# Designing a minibinder against a CsbD family protein

The target is a CsbD family protein from unclassified Acidobacteriota, possibly a single domain of it.

Target sequence: MARKSRLTRVAVKIGTAMGKADRKVQKVARAGSLAKKELDDISKQVDALKRQLQKTAKRLKHALS

Starting binder: SNAASKIALIIKKIISARNGLKILQAITESNDEISHELIKLKKAAKDDDDDEKKLLKKLIKKMLKAAEDAEKAADDLNEFIKKVKKLMKAQ

Folding the sequences together gives this model.
Amino acid sequence: MARKSRLTRVAVKIGTAMGKADRKVQKVARAGSLAKKELDDISKQVDALKRQLQKTAKRLKHALS
Amino acid sequence: SNAASKIALIIKKIISARNGLKILQAITESNDEISHELIKLKKAAKDDDDDEKKLLKKLIKKMLKAAEDAEKAADDLNEFIKKVKKLMKAQ
């Protein structure tokens, strides 16, 4: 049975995901006439990702017994 | 002039927000994938391996922490976007 190998692979993936969560944001320039629409679009997508993360956290809390 | 410099700064901040979104998207997808794998492994775990059950609970707790940290990062990105919008209105 390869259960320990699968656990090792998952542990590596968790370490990678935790490392990525410490990542930061960087910058380059573009024309300002689209600025408001771009910010509104980004905010909508951030809100959707936050809802997805909340569902993930809820599933994990449930799995903890 | 001053106005051109301020416009360039605002554009740089918007590009930073877009890059932050890309990073958050990758983190969200990874957290979802890993969480499904962990739950699958926990359901398949048998009572005959106490060390495996202990490790799985520890990993699920670590993944829960990672998901919660990612939620805070989403809030920080939204706060950054609000600050950029305020900067644009001040112009």
């Amino acid at each position: 049975m390869a259960r320990k190998s699968r656990l090792t692979r998952v542990a590596v993936k968790i370490g990678t995901a935790m490392g990525k969560a410490d990542r930061k944001v960087q910058k380059v320039a573009r024309a300002g006439s689209l600025a408001k629409k771009e910010l509104d679009d980004i905010s909508k997508q951030v809100d959707a990702l936050k809802r997805q993360l909340q569902k993930t956290a809820k599933r994990l809390k449930h799995a903890l017994s | 002039s001053n106005a051109a410099s301020k416009i360039a700064l605002i554009i740089k901040k918007i590009i930073s927000a877009r890059n932050g979104l890309k990073i958050l998207q990758a983190i969200t997808e990874s957290n979802d994938e890993i969480s499904h794998e962990l739950i699958k492994l926990k359901k398949a775990a048998k009572d005959d391996d106490d060390d495996e059950k202990k490790l799985l609970k520890k990993l699920i707790k670590k993944m829960l922490k990672a998901a919660e940290d990612a939620e805070k990062a989403a809030d920080d990105l939204n706060e950054f976007i609000k600050k950029v919008k305020k900067l644009m209105k001040a112009q």

All structures and binding effects here were computed, and only experiments could confirm them.

## 1. Ile11Phe/Arg18Glu/Met63Leu

The binder's Ile11 grazed target Ala31 and Gly32, Arg18 formed a salt bridge with target Glu38 and lay against Ile42, and Met63 met target Leu60. With these replacements, predicted association deteriorated. Phe11 only brushed target Leu34, and Leu63 added target Met18. Glu18 turned an attraction to Glu38 into a likely repulsion, the most plausible culprit, though it was not tested alone.

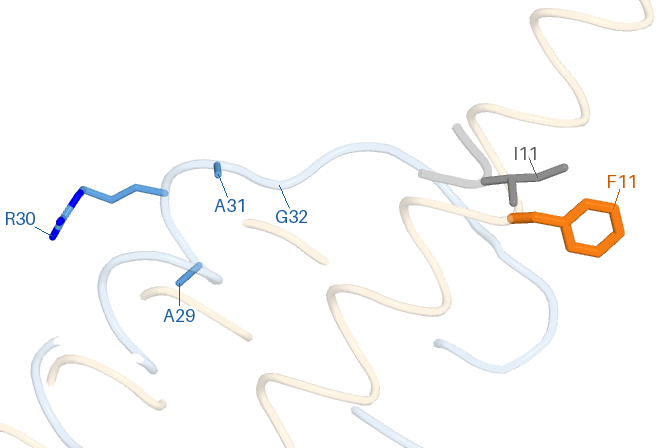
Ile11Phe near target Ala31 and Gly32, with the old side chain gray, the new one orange and target residues blue. Here and below, any dashes link polar atoms that lie close in one sampled model; the text counts only contacts that most of the models share.

## 2. Ile14Met

The binder's Ile14 sat against target Ala35, Glu38 and Leu39. Predicted affinity after the replacement was lower. Met14 kept Ala35 and Leu39 but traded Glu38 for Leu34. The branched, more rigid isoleucine probably fitted this patch better.

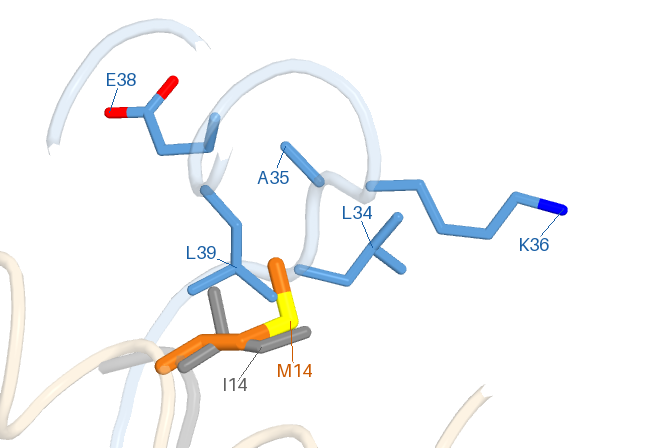
Ile14Met with target Leu34, Ala35, Glu38 and Leu39.

## 3. Ile39Gln/Lys57Asp/Ile60Tyr/Phe80Leu

In the binder, Ile39 rested on target Arg59, Lys57 skimmed target Leu64, Ile60 met target Leu60 and Leu64, and Phe80 had no lasting contact. The modelled hold became far looser. No reliable binding arrangement emerged, leaving no contacts to explain the loss.

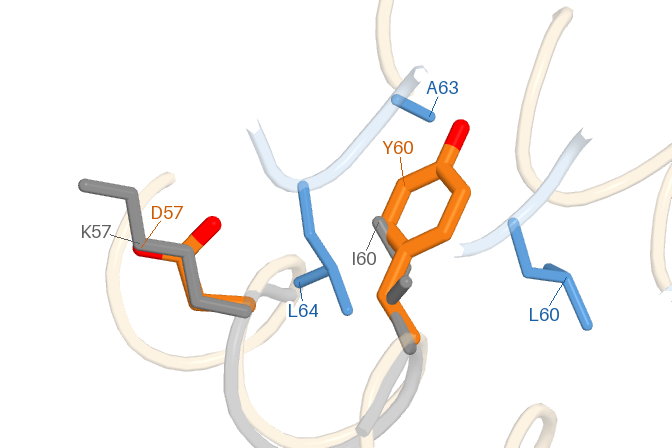
Ile60Tyr and Lys57Asp near target Leu60, Ala63 and Leu64.

## 4. Ile14Val/Ile34Asp/Leu38Phe/Leu56Ala

The binder's Ile14 covered the target's Ala35 to Leu39 patch. Nearer the target's N-terminus, Ile34 touched Lys13 and Ile14, Leu38 touched Val10 and Ile14, and Leu56 touched Leu7. Predicted association deteriorated sharply, and the binder could not be placed with confidence. Shrinking, enlarging or charging so many aliphatic residues together may have disrupted packing.

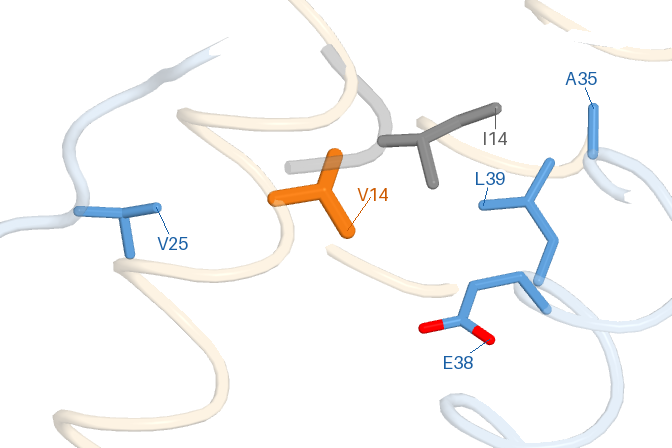
Ile14Val, laid onto the earlier pose, with target Ala35, Glu38 and Leu39.

## 5. Ala4Glu/His36Asn/Ile60Leu/Lys85Gln

The binder's Ala4 made no consistent contact, His36 grazed target Arg59, and Ile60 met target Leu60 and Leu64. Lys85 lay on target Leu39 and paired with Asp40. Computed affinity came out higher, and all four replacements were carried forward.

The binder shifted, with Asn36 hydrogen-bonding to Arg59 and its Leu60 settling on target Ala63 and Leu64. Gln85 gave up the salt bridge, and Glu4 found no steady partner here. A better fit at the target's C-terminal end may have outweighed the lost charge pair, but no replacement can be credited individually.

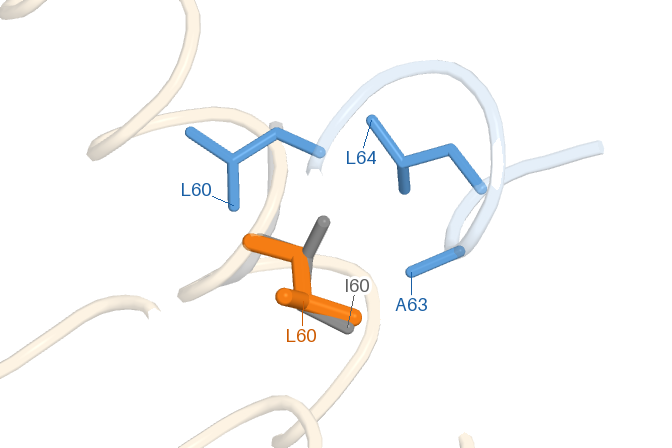
Ile60Leu with target Leu60, Ala63 and Leu64, the old binder laid onto the new pose.

## 6. Ala74Arg

The binder's Ala74 lay against target Lys50. With arginine there, the predicted hold was far looser than in the best design so far, and no dependable pose remained. A long cationic side chain probably crowded the interface while repelling the lysine.

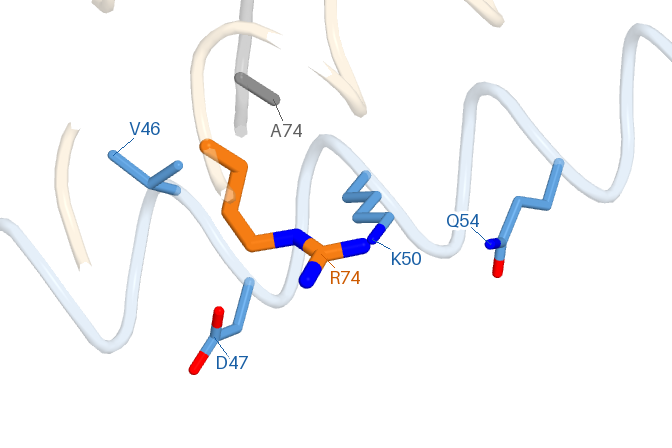
Ala74Arg, laid onto the earlier pose, with target Val46, Asp47, Lys50 and Gln54.

## 7. Leu60Gln

The binder's Leu60 contacted target Ala63 and Leu64. Modelled association weakened greatly with this replacement. The pose moved, Gln60 lay against target Leu60 and Leu64, and binder Lys61 lost Leu64. A polar amide was probably a poor match for these leucines, which offer no side-chain hydrogen bonds.

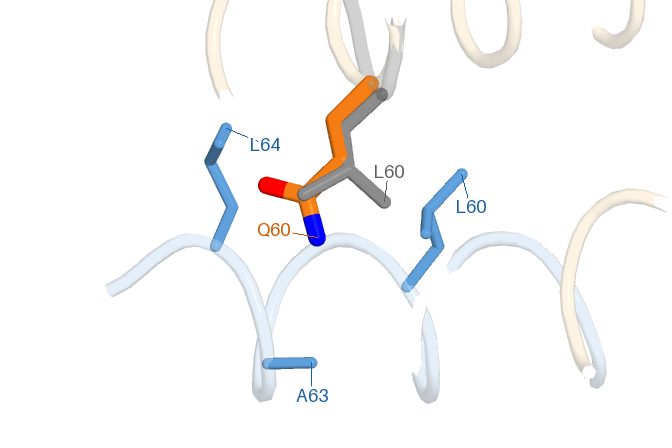
Leu60Gln with target Leu60, Ala63 and Leu64, the old binder laid onto the new pose.

## 8. Glu71Ile

The binder's Glu71 touched and hydrogen-bonded to target Gln54. Predicted affinity rose, and this variant became the best design so far. Ile71 nestled against target Lys50, Leu53 and Gln54. Covering the leucine and the aliphatic stems of its neighbours was apparently worth more than a hydrogen bond for which water could compete.

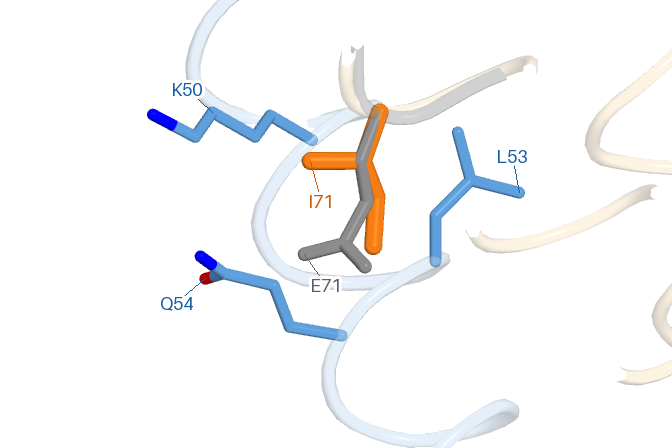
Glu71Ile with target Lys50, Leu53 and Gln54, the old binder laid onto the new pose.

## 9. Ile14Ala/Asn36Ala/Leu64Met

The binder's Ile14 still met target Ala35, Glu38 and Leu39, and Asn36 bonded to target Arg59. Its Leu64 touched target Ala57, Leu60, Lys61 and Leu64. The computed hold loosened. In a shifted pose, Ala14 touched target Ser33 and Leu39, Ala36 lost its bond, and Met64 retained only target Leu60 and Lys61. Any of these thinner contacts could have contributed.

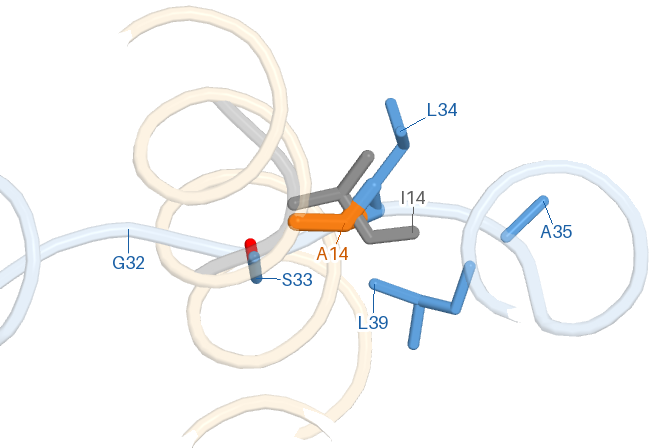
Ile14Ala with target Ser33, Ala35 and Leu39, the old binder laid onto the new pose.

## 10. Glu4Met/Lys22Tyr/Ser35Gln/Lys42Glu

By now the binder's Glu4 touched target Met18 and paired with Lys24, while Lys22 had no regular partner. Ser35 met target Leu60, and Lys42 hydrogen-bonded to the backbone of target Ala63. Predicted association fell steeply.

The binder moved, and Gln35 spread across target Thr56, Arg59 and Leu60, while the other new residues made no stable contact. Glu42 may have been costly, since it cannot donate lysine's hydrogen bond and a helix's C-terminal end tends to favor positive charge.

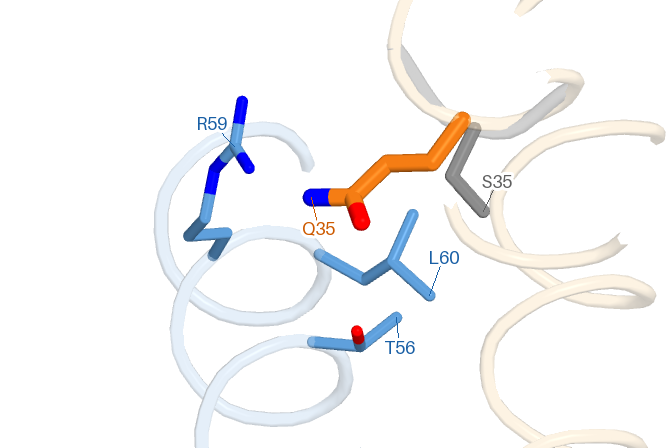
Ser35Gln with target Thr56, Arg59 and Leu60, the old binder laid onto the new pose.

## 11. Asn36Asp/Leu60Tyr/Ala70Leu

The binder's Asn36 bonded to target Arg59, its Leu60 met target Leu64, and Ala70 faced target Leu53. Modelled affinity was much lower, with no trustworthy pose. Extra bulk at 60 or 70 may have pushed the helices apart. Tyr60 had also appeared in variant 3, but was never tested alone.

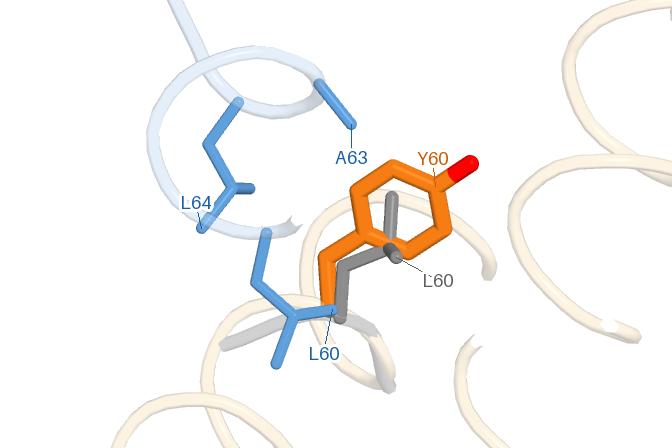
Leu60Tyr, laid onto the earlier pose, with target Leu60, Ala63 and Leu64.

## 12. Glu4Ser/Ile7Phe/Ile14Val/Leu21Gln

The binder's Glu4 met target Met18 and Lys24, Ile7 brushed Val28, Ile14 occupied its usual patch, and Leu21 lay across target Ile42, Gln45 and Val46. The predicted hold slackened drastically, and the binder's position became uncertain. Trimming Ile14 while making position 21 polar plausibly undermined the hydrophobic face.

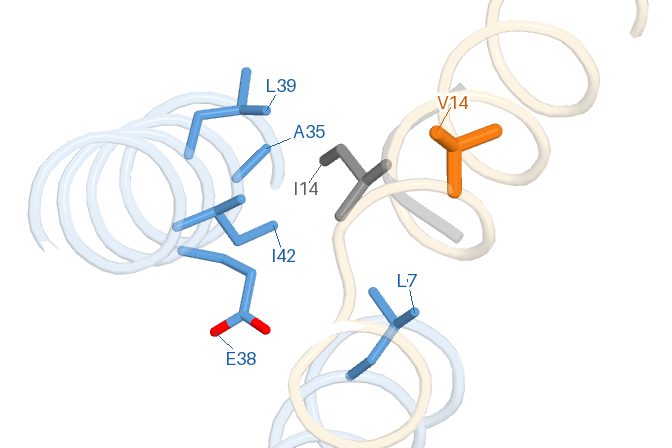
Ile14Val, laid onto the earlier pose, with target Ala35, Glu38, Leu39 and Ile42.

## 13. Lys12Arg/Asp32Val/Met88Leu

The binder's Lys12 had no steady contact, Asp32 hydrogen-bonded to target Thr56, and Met88 rested on target Ala35 and Lys36. Computed association improved, and all three replacements were kept.

Arg12 stayed unengaged, Val32 only grazed Thr56, and Leu88 preserved methionine's contacts. Elsewhere, binder Gln25 bonded to target Gln45, Asn31 reached target Leu53 and Ile39 reached target Leu60, while Glu4 lost its salt bridge. Removing a charge at 32 may have let the helices settle, though the contacts single out no cause.

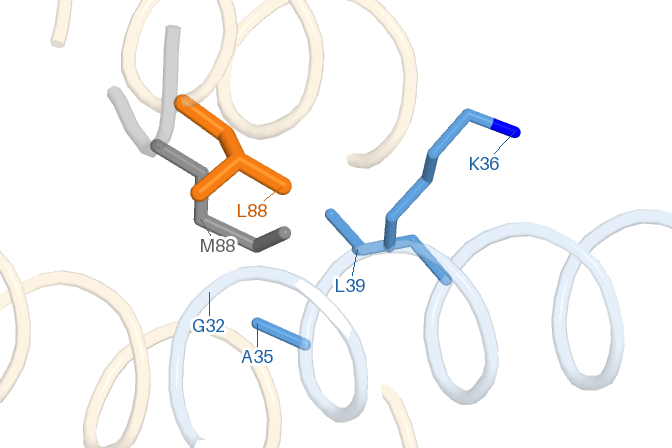
Met88Leu with target Gly32, Ala35, Lys36 and Leu39.

## 14. Leu24Tyr/Gln25Leu/Ser35Met/Leu88Tyr

The binder's Leu24 and Gln25 lay on target Leu49, with Gln25 also bonding to Gln45. Ser35 met target Leu60, and Leu88 met target Ala35 and Lys36. Predicted affinity was far lower. Tyr88 kept those partners, but Tyr24 and Leu25 slid toward target Leu53, Met35 lost contact, and binder Arg18 lost its bridge to Glu38. The added bulk may have forced the helices out of register.

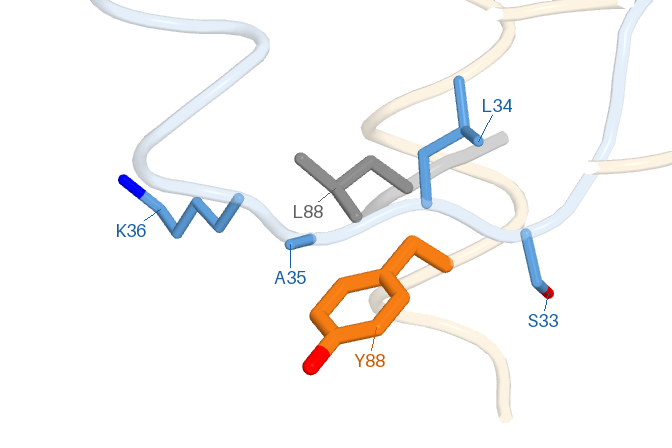
Leu88Tyr with target Ala35 and Lys36, the old binder laid onto the new pose.

## 15. Ser5Arg/Lys57Arg/Val84Thr

The binder's Ser5 had no persistent contact, Lys57 skimmed target Leu64, and Val84 touched target Leu39. The modelled hold was about the same, and the replacements were not kept. Arg5 remained free, Thr84 still touched Leu39, and Arg57 lay against Leu64 and bonded to its backbone. That bond may have added little or been offset by the more polar Thr84.

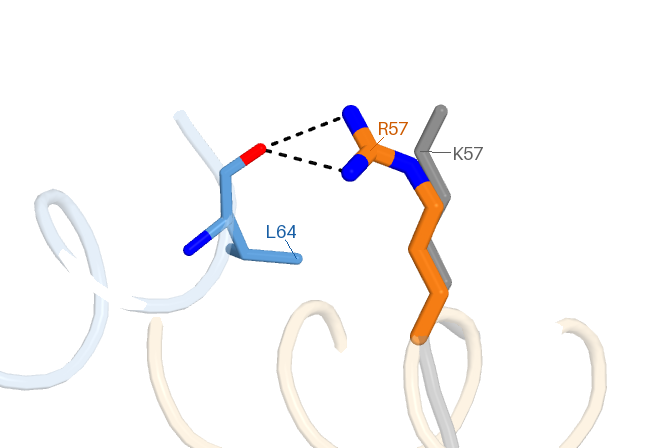
Lys57Arg with target Leu64.

## 16. Gln25Arg

The binder's Gln25 bonded to target Gln45 and rested on Leu49. Predicted association essentially held, and glutamine was retained. Arg25 made the same contacts, probably because both residues carry a hydrogen-bond donor on an aliphatic stem.

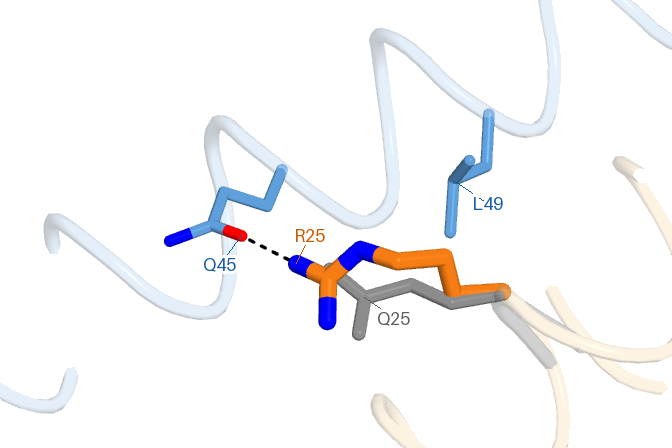
Gln25Arg with target Gln45 and Leu49, the old binder laid onto the new pose.

## The final design and the target's preferences

The best design overall was variant 13, which included the replacements from variants 5 and 8. It was predicted to bind far better than the start, with a confidently modelled interface.

Final binder: SNAESKIALIIRKIISARNGLKILQAITESNVEISNELIKLKKAAKDDDDDEKKLLKKLLKKMLKAAEDAIKAADDLNEFIKKVQKLLKAQ

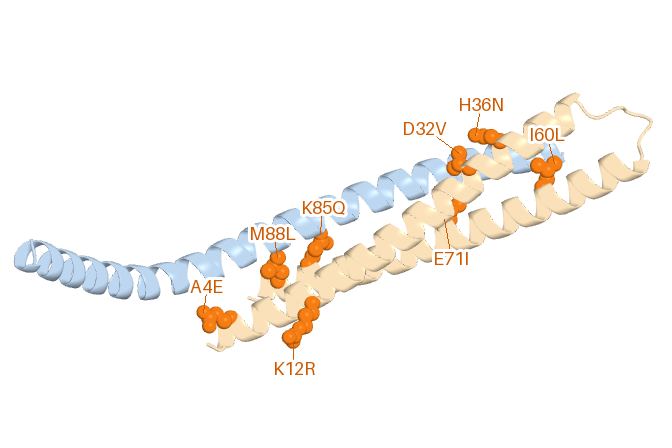
The final complex, with the target pale blue, the binder pale orange and side chains that differ from the start as orange spheres.

The predictions favor two binder helices lining the target's hydrophobic stripe of Leu39, Ile42, Val46, Leu49, Leu53, Leu60 and Leu64. Medium-sized aliphatic side chains carry much of this interface. The clearest cases are binder Ile14, Leu60 and Ile71, with Leu21, Leu24, Leu64, Leu77, Ile81 and Leu88 also lining the contact. Position 74 appears to need a small residue, and 35 and 70 may too.

Along the edges, the models favor complementary polar groups: binder Arg18 beside target Glu38 and Asp41, Asp75 beside Lys50, Asn36 beside Arg59, Lys42 at the Ala63 backbone, and glutamine or arginine at 25. They argue against methionine at 14, glutamine at 60 and arginine at 74 and, less certainly because the replacements came in groups, against reversing charges at 18 or 42 and forcing aromatic rings into the interface.